# Antibody designs against glycine cleavage system H protein

The target is the lipoyl-binding domain of glycine cleavage system H protein from *Thermoanaerobacter* sp.

Target sequence: KAYIGITDYAQHSLGNIVYIELPEVGAELSAGDVLGVVESVKAASDVYTPVDGKVLEVNNAIVDDPSLVNNDPYGSWMALVE

Starting antibody Fv, with heavy chain (HC) and light chain (LC) each numbered sequentially: VH: QVQLQESGPGLVKPSETLSLTCTVSGFSITRYALHWVRQAPGKGLEWLGVITPNGHTSYNTPFTSRLTISVDTSKNQFSLKLSSVTAADTAVYYCANNGQFAILHWGQGTLVTVSS VL: EIVLTQSPDFQSVTPKEKVTITCRASQSIGSRLHWYQQKPDQSPKLLIKHASKLESGIPSRFSGSGSGTDFTLTINSLEAEDAATYYCQQRMTLRRTFGQGTKLEIK

This is the structural model for those sequences.
């Protein structure tokens, strides 16, 4: 099991995040697939999974409040993958 | 299954406000971005604007002073108001929602004619 | 503003031929480009997302390629039902834009 999150994104530009897309629970991912999208006022950035796996859970809190990513980028996870 | 349906007046007089509502069924509007797109007769698709699940809006530049997009999550609806319309605003108006990456589900579209 | 310019604007095509439509972005958008098909009097329909990923239920004769600024939609072995207008659309910013469209007609 692995939590994949905004920490993997932190080496990219972090403007004001206004919209986040997460995978569907149950989706089968391969390493290198786009896991989700993080969109600031200026640009969208793709977030890639580093591992193969099935999506078990997604963090709906950051969908409801994308500013959590800006305020705590290292603690804001996106998906739990087995 | 996801369905989107536009509703509102088909005829609007010049200088008035065009007001449309999109009713979404089979899908909660609290997860993905919601869009309005229009198409003048015989012309291409023109993106008007988007509202995110948390209420952030972005509008196409020519419309920033005239367009308002809003959401009513209790009714699973979102809406468009376009003020000060002219004949140039005559078009088929589509509501749509994002899936992952791209605009995925579209309403059937509704023709709004701006005429005296 | 990111401008998408499609080529050609219009093309008469013969069934079973390979058809190529291009979309050029005014700045790099990575792979954040989508393709839509619109038949007369119908809503647009998503064909290709993220430059090359075929949407579920879309026939495999459709494919997409490209990244950065230059993108291609390909229809291998065109069928009569593919007569439609095709649009590219970018998602690099919250403010989306569509290309001007490419109309395909059957000869």
């Amino acid at each position: 099991k692995a939590y994949i999150g905004i920490t993997d994104y932190a080496q990219h530009s972090l403007g004001n995040i206004v919209y986040i897309e997460l995978p569907e629970v149950g989706a089968e991912l391969s390493a290198g697939d786009v896991l989700g999208v993080v969109e600031s006022v200026k640009a969208a950035s793709d977030v890639y999974t580093p591992v193969d796996g099935k999506v078990l859970e997604v963090n709906n809190a950051i969908v409801d409040d994308p500013s959590l990513v800006n305020n705590d980028p290292y603690g804001s996870w996106m998906a739990l993958v087995e | 299954q996801v369905q989107l349906q536009e509703s509102g007046p088909g005829l609007v007089k010049p200088s008035e406000t065009l007001s449309l509502t999109c009713t979404v069924s089979g899908f909660s509007i609290t997860r993905y971005a919601l869009h309005w797109v229009r198409q003048a007769p015989g012309k291409g698709l023109e993106w008007l604007g988007v509202i995110t699940p948390n209420g952030h809006t972005s509008y196409n530049t020519p419309f920033t002073s005239r367009l308002t997009i809003s959401v009513d999550t209790s009714k699973n609806q979102f809406s468009l108001k376009l003020s000060s319309v002219t004949a140039a605003d005559t078009a088929v108006y589509y509501c749509a929602n994002n899936g992952q990456f791209a605009i995925l589900h579209w309403g059937q579209g509704t023709l709004v004619t701006v005429s005296s | 503003e990111i401008v998408l310019t499609q080529s050609p604007d219009f093309q008469s095509v013969t069934p079973k031929e390979k058809v190529t439509i291009t979309c050029r972005a005014s700045q790099s958008i990575g792979s954040r480009l989508h393709w839509y098909q619109q038949k007369p009097d119908q809503s647009p329909k998503l064909l290709i997302k993220h430059a090359s990923k075929l949407e579920s239920g879309i026939p495999s004769r459709f494919s997409g390629s490209g990244s950065g600024t230059d993108f291609t939609l390909t229809i291998n072995s065109l069928e009569a039902e593919d007569a439609a207008t095709y649009y590219c659309q970018q998602r690099m910013t919250l403010r989306r834009t569509f290309g001007q469209g490419t109309k395909l007609e059957i000869k």

All structures and effects on binding described here are computational predictions, not measurements.

## Alanine in place of HC Arg31, phenylalanine in place of HC Tyr32

What happens when CDR-H1 loses a charge and a hydroxyl?

Predicted affinity decreases, and the starting design remains the current lead. There, HC Arg31 hydrogen-bonds to the backbone of target Leu22 and Pro23, and both original side chains engage target Glu24. The replacements cannot make those bonds, which may explain why the edited antibody has no reliable placement.

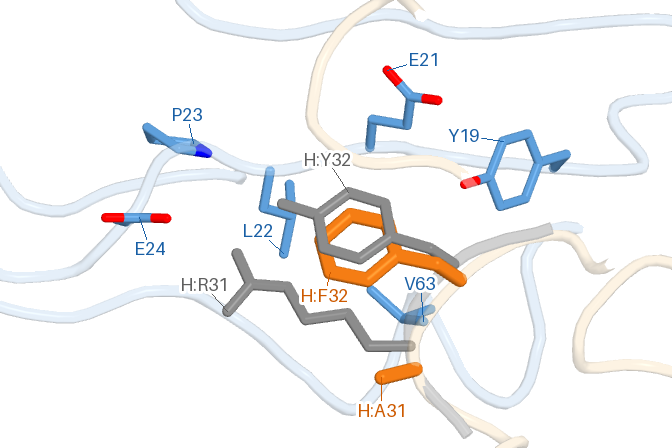
Alanine in place of HC Arg31 and phenylalanine in place of HC Tyr32 near target Glu21 and Glu24, with old side chains gray, new ones orange and target residues blue. Dashes in these pictures mark polar contacts in a single prediction; the text follows the consensus of the predictions, so the two can differ.

## Isoleucine in place of HC Arg31, tyrosine in place of LC Arg91

How does removing an arginine from each chain affect the design?

Computed binding goes down sharply, and the arrangement of the complex is uncertain. In the current lead, LC Arg91 in CDR-L3 forms salt bridges with target Glu21 and Glu39, and HC Arg31 with target Glu24. Losing both charges against this acidic surface is a plausible cause.

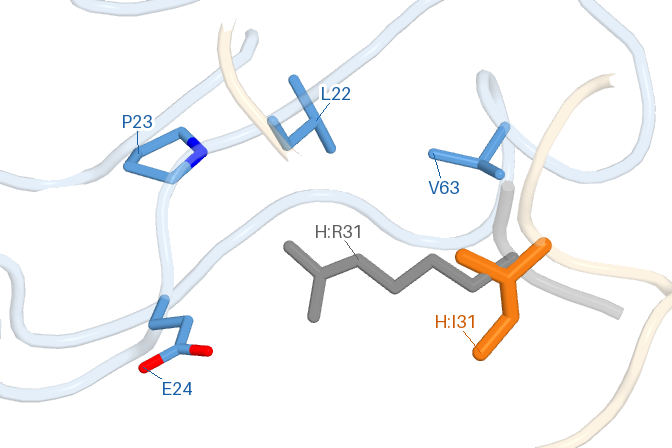
Isoleucine in place of HC Arg31, with target Leu22, Pro23 and Glu24.

## Tryptophan in place of HC Ala33

What does a much larger side chain do here in CDR-H1?

The edit is predicted to be very damaging. HC Ala33 lies against target Tyr19 and hydrogen-bonds to it through the backbone. Tryptophan probably lacks room, although there is no trustworthy model of the complex to confirm a clash.

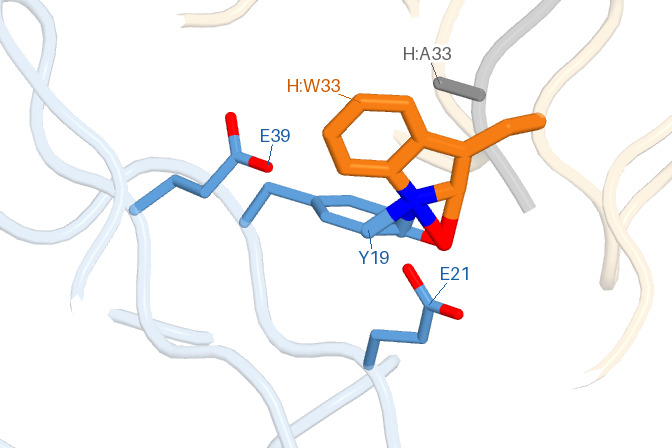
Tryptophan in place of HC Ala33, with target Tyr19, Glu21 and Glu39.

## Glutamate in place of HC Tyr32, histidine in place of LC Leu94

Do more polar residues suit CDR-H1 and CDR-L3?

This design is expected to be a much weaker binder. HC Tyr32 originally touches target Glu21 and Glu24, while LC Leu94 rests against target Glu39. The new glutamate may be repelled by its acidic neighbours, but the geometry is unresolved and either edit could be responsible.

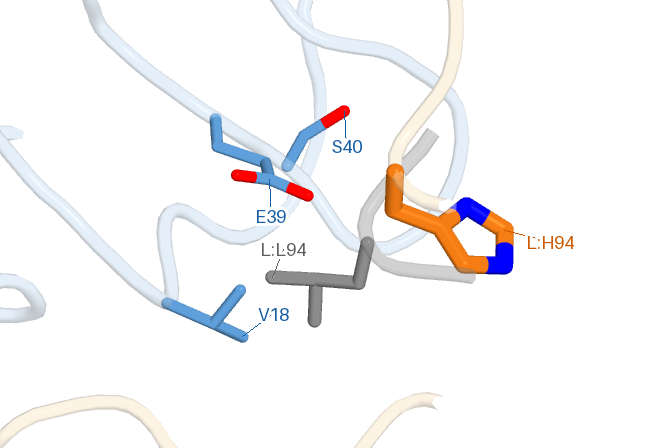
Histidine in place of LC Leu94, with target Val18, Glu39 and Ser40.

## Glutamate in place of HC Phe101

Can an acid stand in for an aromatic ring in CDR-H3?

The edit is predicted to be tolerated, though it is not carried forward. Glutamate keeps the backbone hydrogen bond to target Glu21 and the contact with target Val34, losing the one with Val37. The backbone bond needs no ring, which may explain the tolerance.

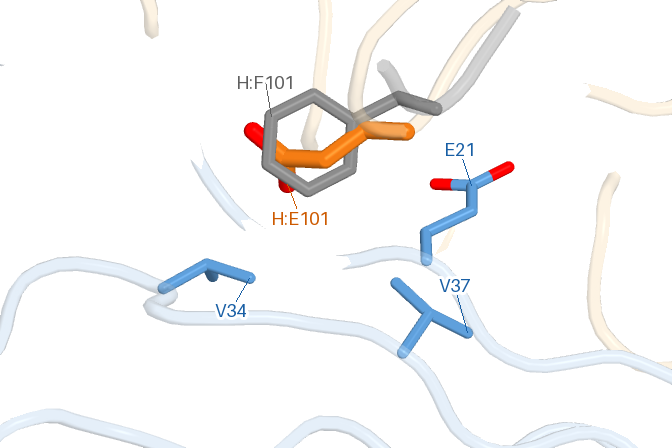
Glutamate in place of HC Phe101, with target Glu21, Val34 and Val37.

## Tyrosine in place of HC Phe101, asparagine in place of LC Arg32

What follows from adding a hydroxyl to CDR-H3 and removing a charge from CDR-L1?

Computed binding is about level, so the current lead stays. Tyrosine preserves the contacts of phenylalanine. Asparagine only grazes target Ala44 and Asp46, where arginine makes a hydrogen bond and a salt bridge, respectively. Those bonds appear dispensable in this combination.

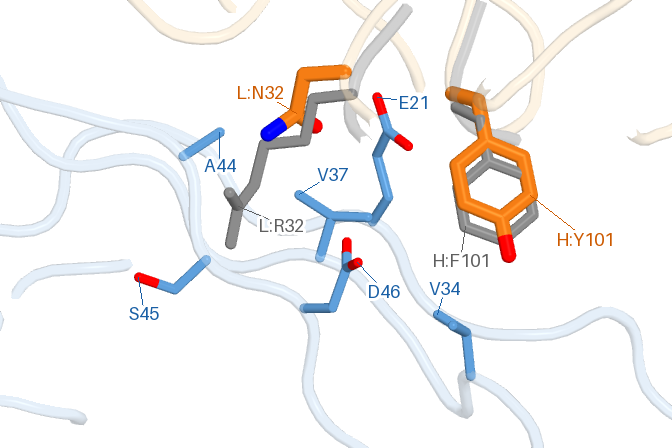
Tyrosine in place of HC Phe101 and asparagine in place of LC Arg32, with target Val34, Val37, Ala44 and Asp46.

## Tyrosine in place of HC His56

How does a larger ring fare in CDR-H2?

Predicted affinity increases, and this design becomes the current lead. Histidine contacts target Val18, whereas tyrosine reaches both Val18 and Val41. The gain belongs to this single edit and probably comes from covering more nonpolar surface.

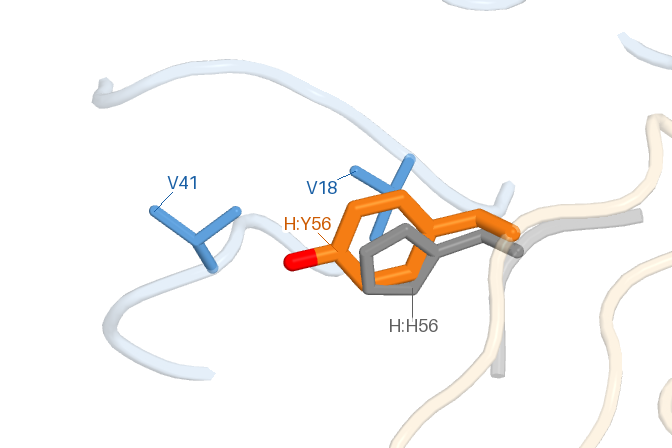
Tyrosine in place of HC His56, with target Val18 and Val41.

## Arginine in place of LC Met92

What does another positive charge do in CDR-L3?

Computed binding goes down. Both residues make the same backbone-to-backbone hydrogen bond with target Ala44, so the contacts do not explain the loss.

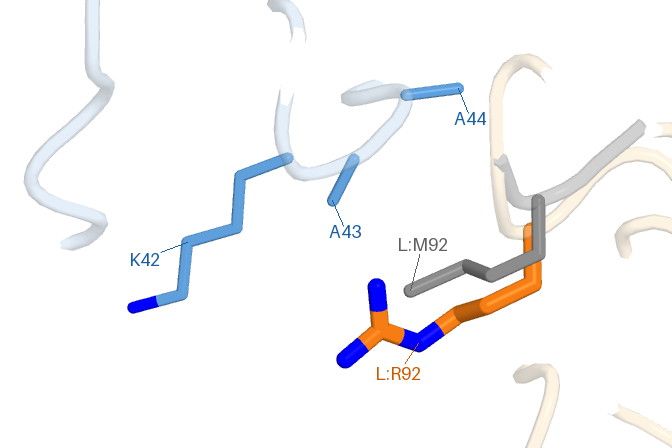
Arginine in place of LC Met92, with target Lys42, Ala43 and Ala44.

## Methionine in place of HC Pro53, isoleucine in place of LC Leu94

Does reshaping two nonpolar residues matter?

Predicted affinity decreases steeply. HC Pro53 in CDR-H2 sits against target Tyr19, but methionine meets target Val63 instead. Isoleucine loses leucine's packing against target Val18 and Glu39, along with its backbone hydrogen bond. LC Arg91 also trades target Glu21 and Glu39 for Asp46. Shape seems important, though the two edits cannot be judged separately.

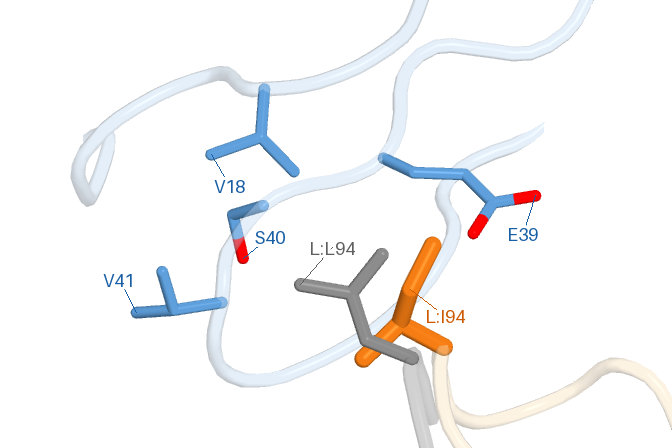
Isoleucine in place of LC Leu94, with target Val18, Glu39 and Val41.

## Lysine in place of HC Tyr32, methionine in place of HC Asn54

How do two long, flexible side chains perform?

The pair is predicted to be tolerated, leaving the current lead unchanged. Lysine gives up tyrosine's firm contacts with target Glu21 and Glu24. Methionine keeps target Pro66 and adds Asp65, while HC Arg31 gains target Val63 and a salt bridge to Asp64. These changes may offset one another.

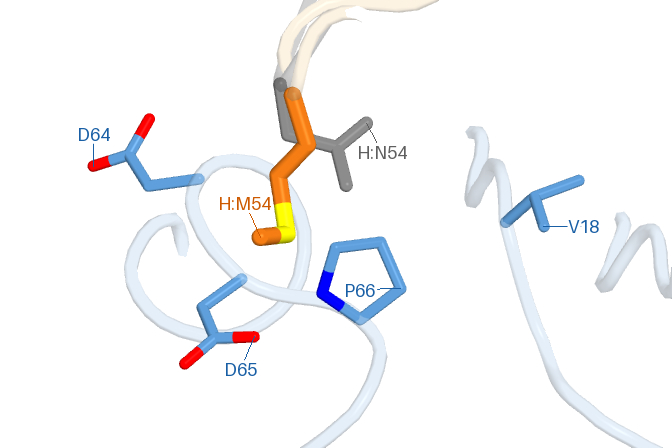
Methionine in place of HC Asn54, with target Asp65 and Pro66.

## Tyrosine in place of HC Arg31, phenylalanine in place of LC Met92

What comes of adding an aromatic ring to each chain?

A far weaker binder is expected. Tyrosine only skims the target, as HC Arg31 does in the current lead. Phenylalanine retains the backbone bond to target Ala44 and adds contact with Ala43, while LC Leu94 loses target Val18. The ring may disturb CDR-L3, but neither edit is tested alone.

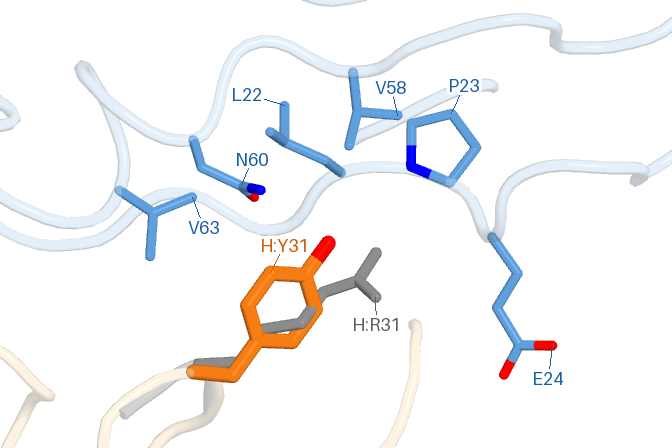
Tyrosine in place of HC Arg31, with target Leu22, Pro23, Asn60 and Val63.

## Aspartate in place of HC Arg31, valine in place of HC Thr52

What if a charge reversal in CDR-H1 accompanies the loss of a hydroxyl in CDR-H2?

Computed binding goes up, and both edits join HC Tyr56 in the current lead. Aspartate makes no lasting contact, but the arginine it replaces is only loosely engaged. Valine stays against target Tyr19 and may suit that ring better than polar threonine.

Elsewhere, HC Gln100 gains a backbone hydrogen bond to target Glu21, and HC Phe101 gains packing against target Glu21 and Leu22. Losses include the salt bridge from LC Arg91 to target Glu21. Neither edit can take sole credit.

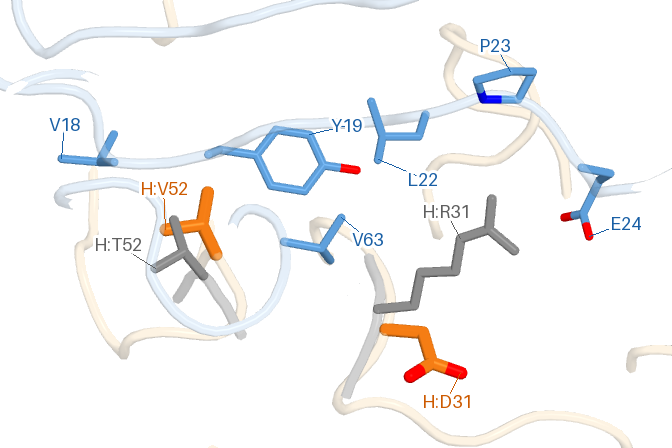
Aspartate in place of HC Arg31 and valine in place of HC Thr52, with target Val18, Tyr19 and Glu24.

## Leucine in place of HC Phe101, isoleucine in place of LC Met92

Do branched aliphatic residues suit CDR-H3 and CDR-L3?

Predicted affinity decreases greatly, and no dependable binding geometry emerges. In the current lead, HC Phe101 spans target Glu21 to Pro23 and Val34 to Val37, a surface leucine may cover poorly. However, glutamate is tolerated here in an earlier design, so the cause could instead be isoleucine branching near the backbone that bonds to target Ala44.

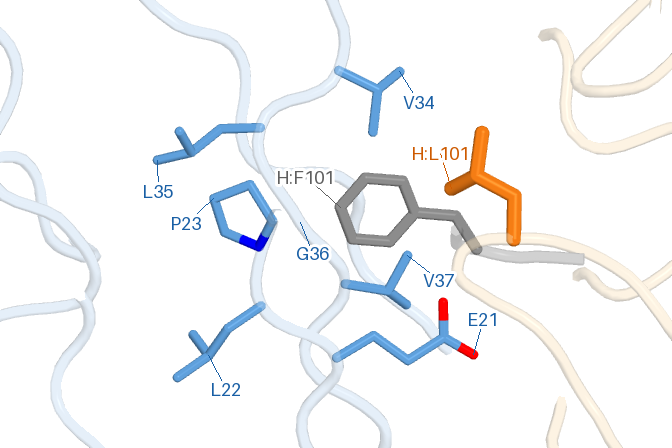
Leucine in place of HC Phe101, with target Glu21, Leu22, Val34 and Val37.

## Aspartate in place of LC Arg96

What does a charge reversal in CDR-L3 do?

It is predicted to be severely damaging. LC Arg96 forms a salt bridge with target Glu39, whereas aspartate finds no stable partner and probably repels that acid. The antibody also shifts, and HC Tyr32, Gln100 and Phe101 each lose a contact with target Glu21.

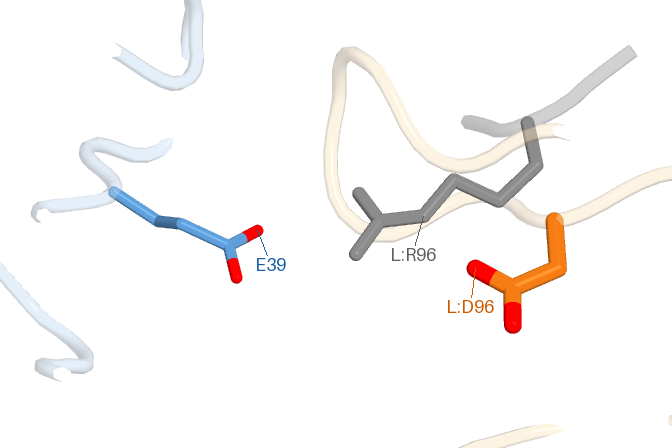
Aspartate in place of LC Arg96, with target Glu39.

## Arginine in place of HC Asp31, serine in place of HC Gly99

What happens when arginine returns to CDR-H1 and CDR-H3 gains a hydroxyl?

This design is expected to be a stronger binder and becomes the current lead. Unlike the disengaged aspartate, arginine lies against target Asn60 and Val63 and forms a salt bridge with Asp64. Glycine only brushes target Glu21, while serine hydrogen-bonds to target Glu24. Either edit, or both, may supply the gain.

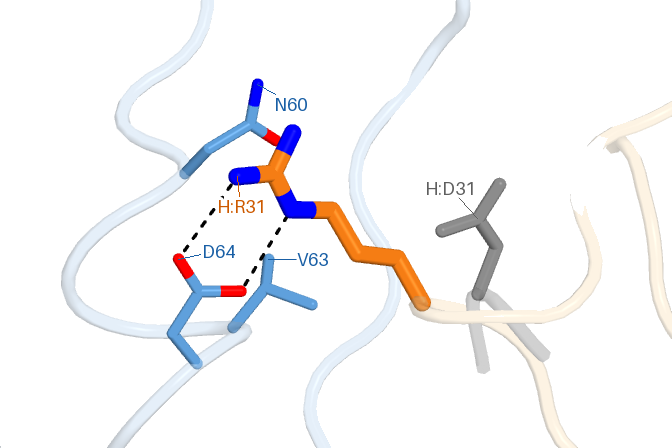
Arginine in place of HC Asp31, with target Asn60, Val63 and Asp64.

## Valine in place of HC Thr52, tyrosine in place of HC His56, serine in place of HC Gly99

These three net edits define the best design overall, which has a confidently modelled interface and much higher predicted affinity than the start.

Its sequence: VH: QVQLQESGPGLVKPSETLSLTCTVSGFSITRYALHWVRQAPGKGLEWLGVIVPNGYTSYNTPFTSRLTISVDTSKNQFSLKLSSVTAADTAVYYCANNSQFAILHWGQGTLVTVSS VL: EIVLTQSPDFQSVTPKEKVTITCRASQSIGSRLHWYQQKPDQSPKLLIKHASKLESGIPSRFSGSGSGTDFTLTINSLEAEDAATYYCQQRMTLRRTFGQGTKLEIK

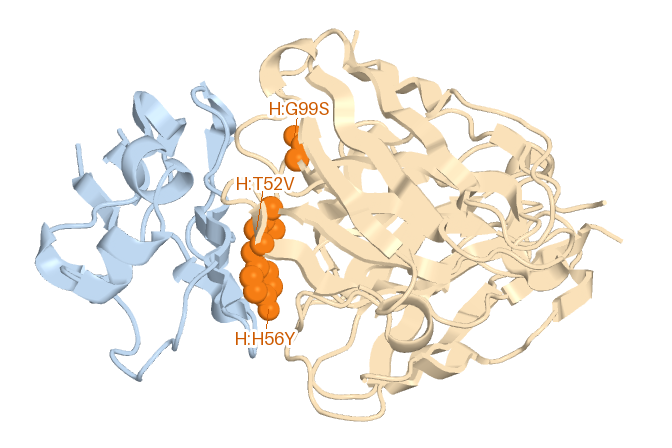
The whole final complex, with the target pale blue, the binder pale orange and side chains that differ from the start as orange spheres.

## What this target wants from a binder

The predictions favor close, largely nonpolar packing around target Val18, Tyr19 and Val41, supplied by small HC Ala33, compact HC Val52 and Pro53, aromatic HC Tyr56 and LC Leu94. HC Phe101 covers target Val34 to Val37, although its ring is not always required.

They also favor well-placed partners for the target's acids. LC Arg96 pairs with target Glu39, LC Arg32 and Arg91 with target Asp46, and HC Arg31 with target Asp64. HC Asn98 and the CDR-H3 backbone hydrogen-bond to target Glu21, and HC Ser99 to target Glu24.

The clearest things to avoid, each predicted to weaken binding on its own, are tryptophan in place of HC Ala33, aspartate in place of LC Arg96 and arginine in place of LC Met92. Even on this acidic surface, the value of a positive charge depends on where it sits.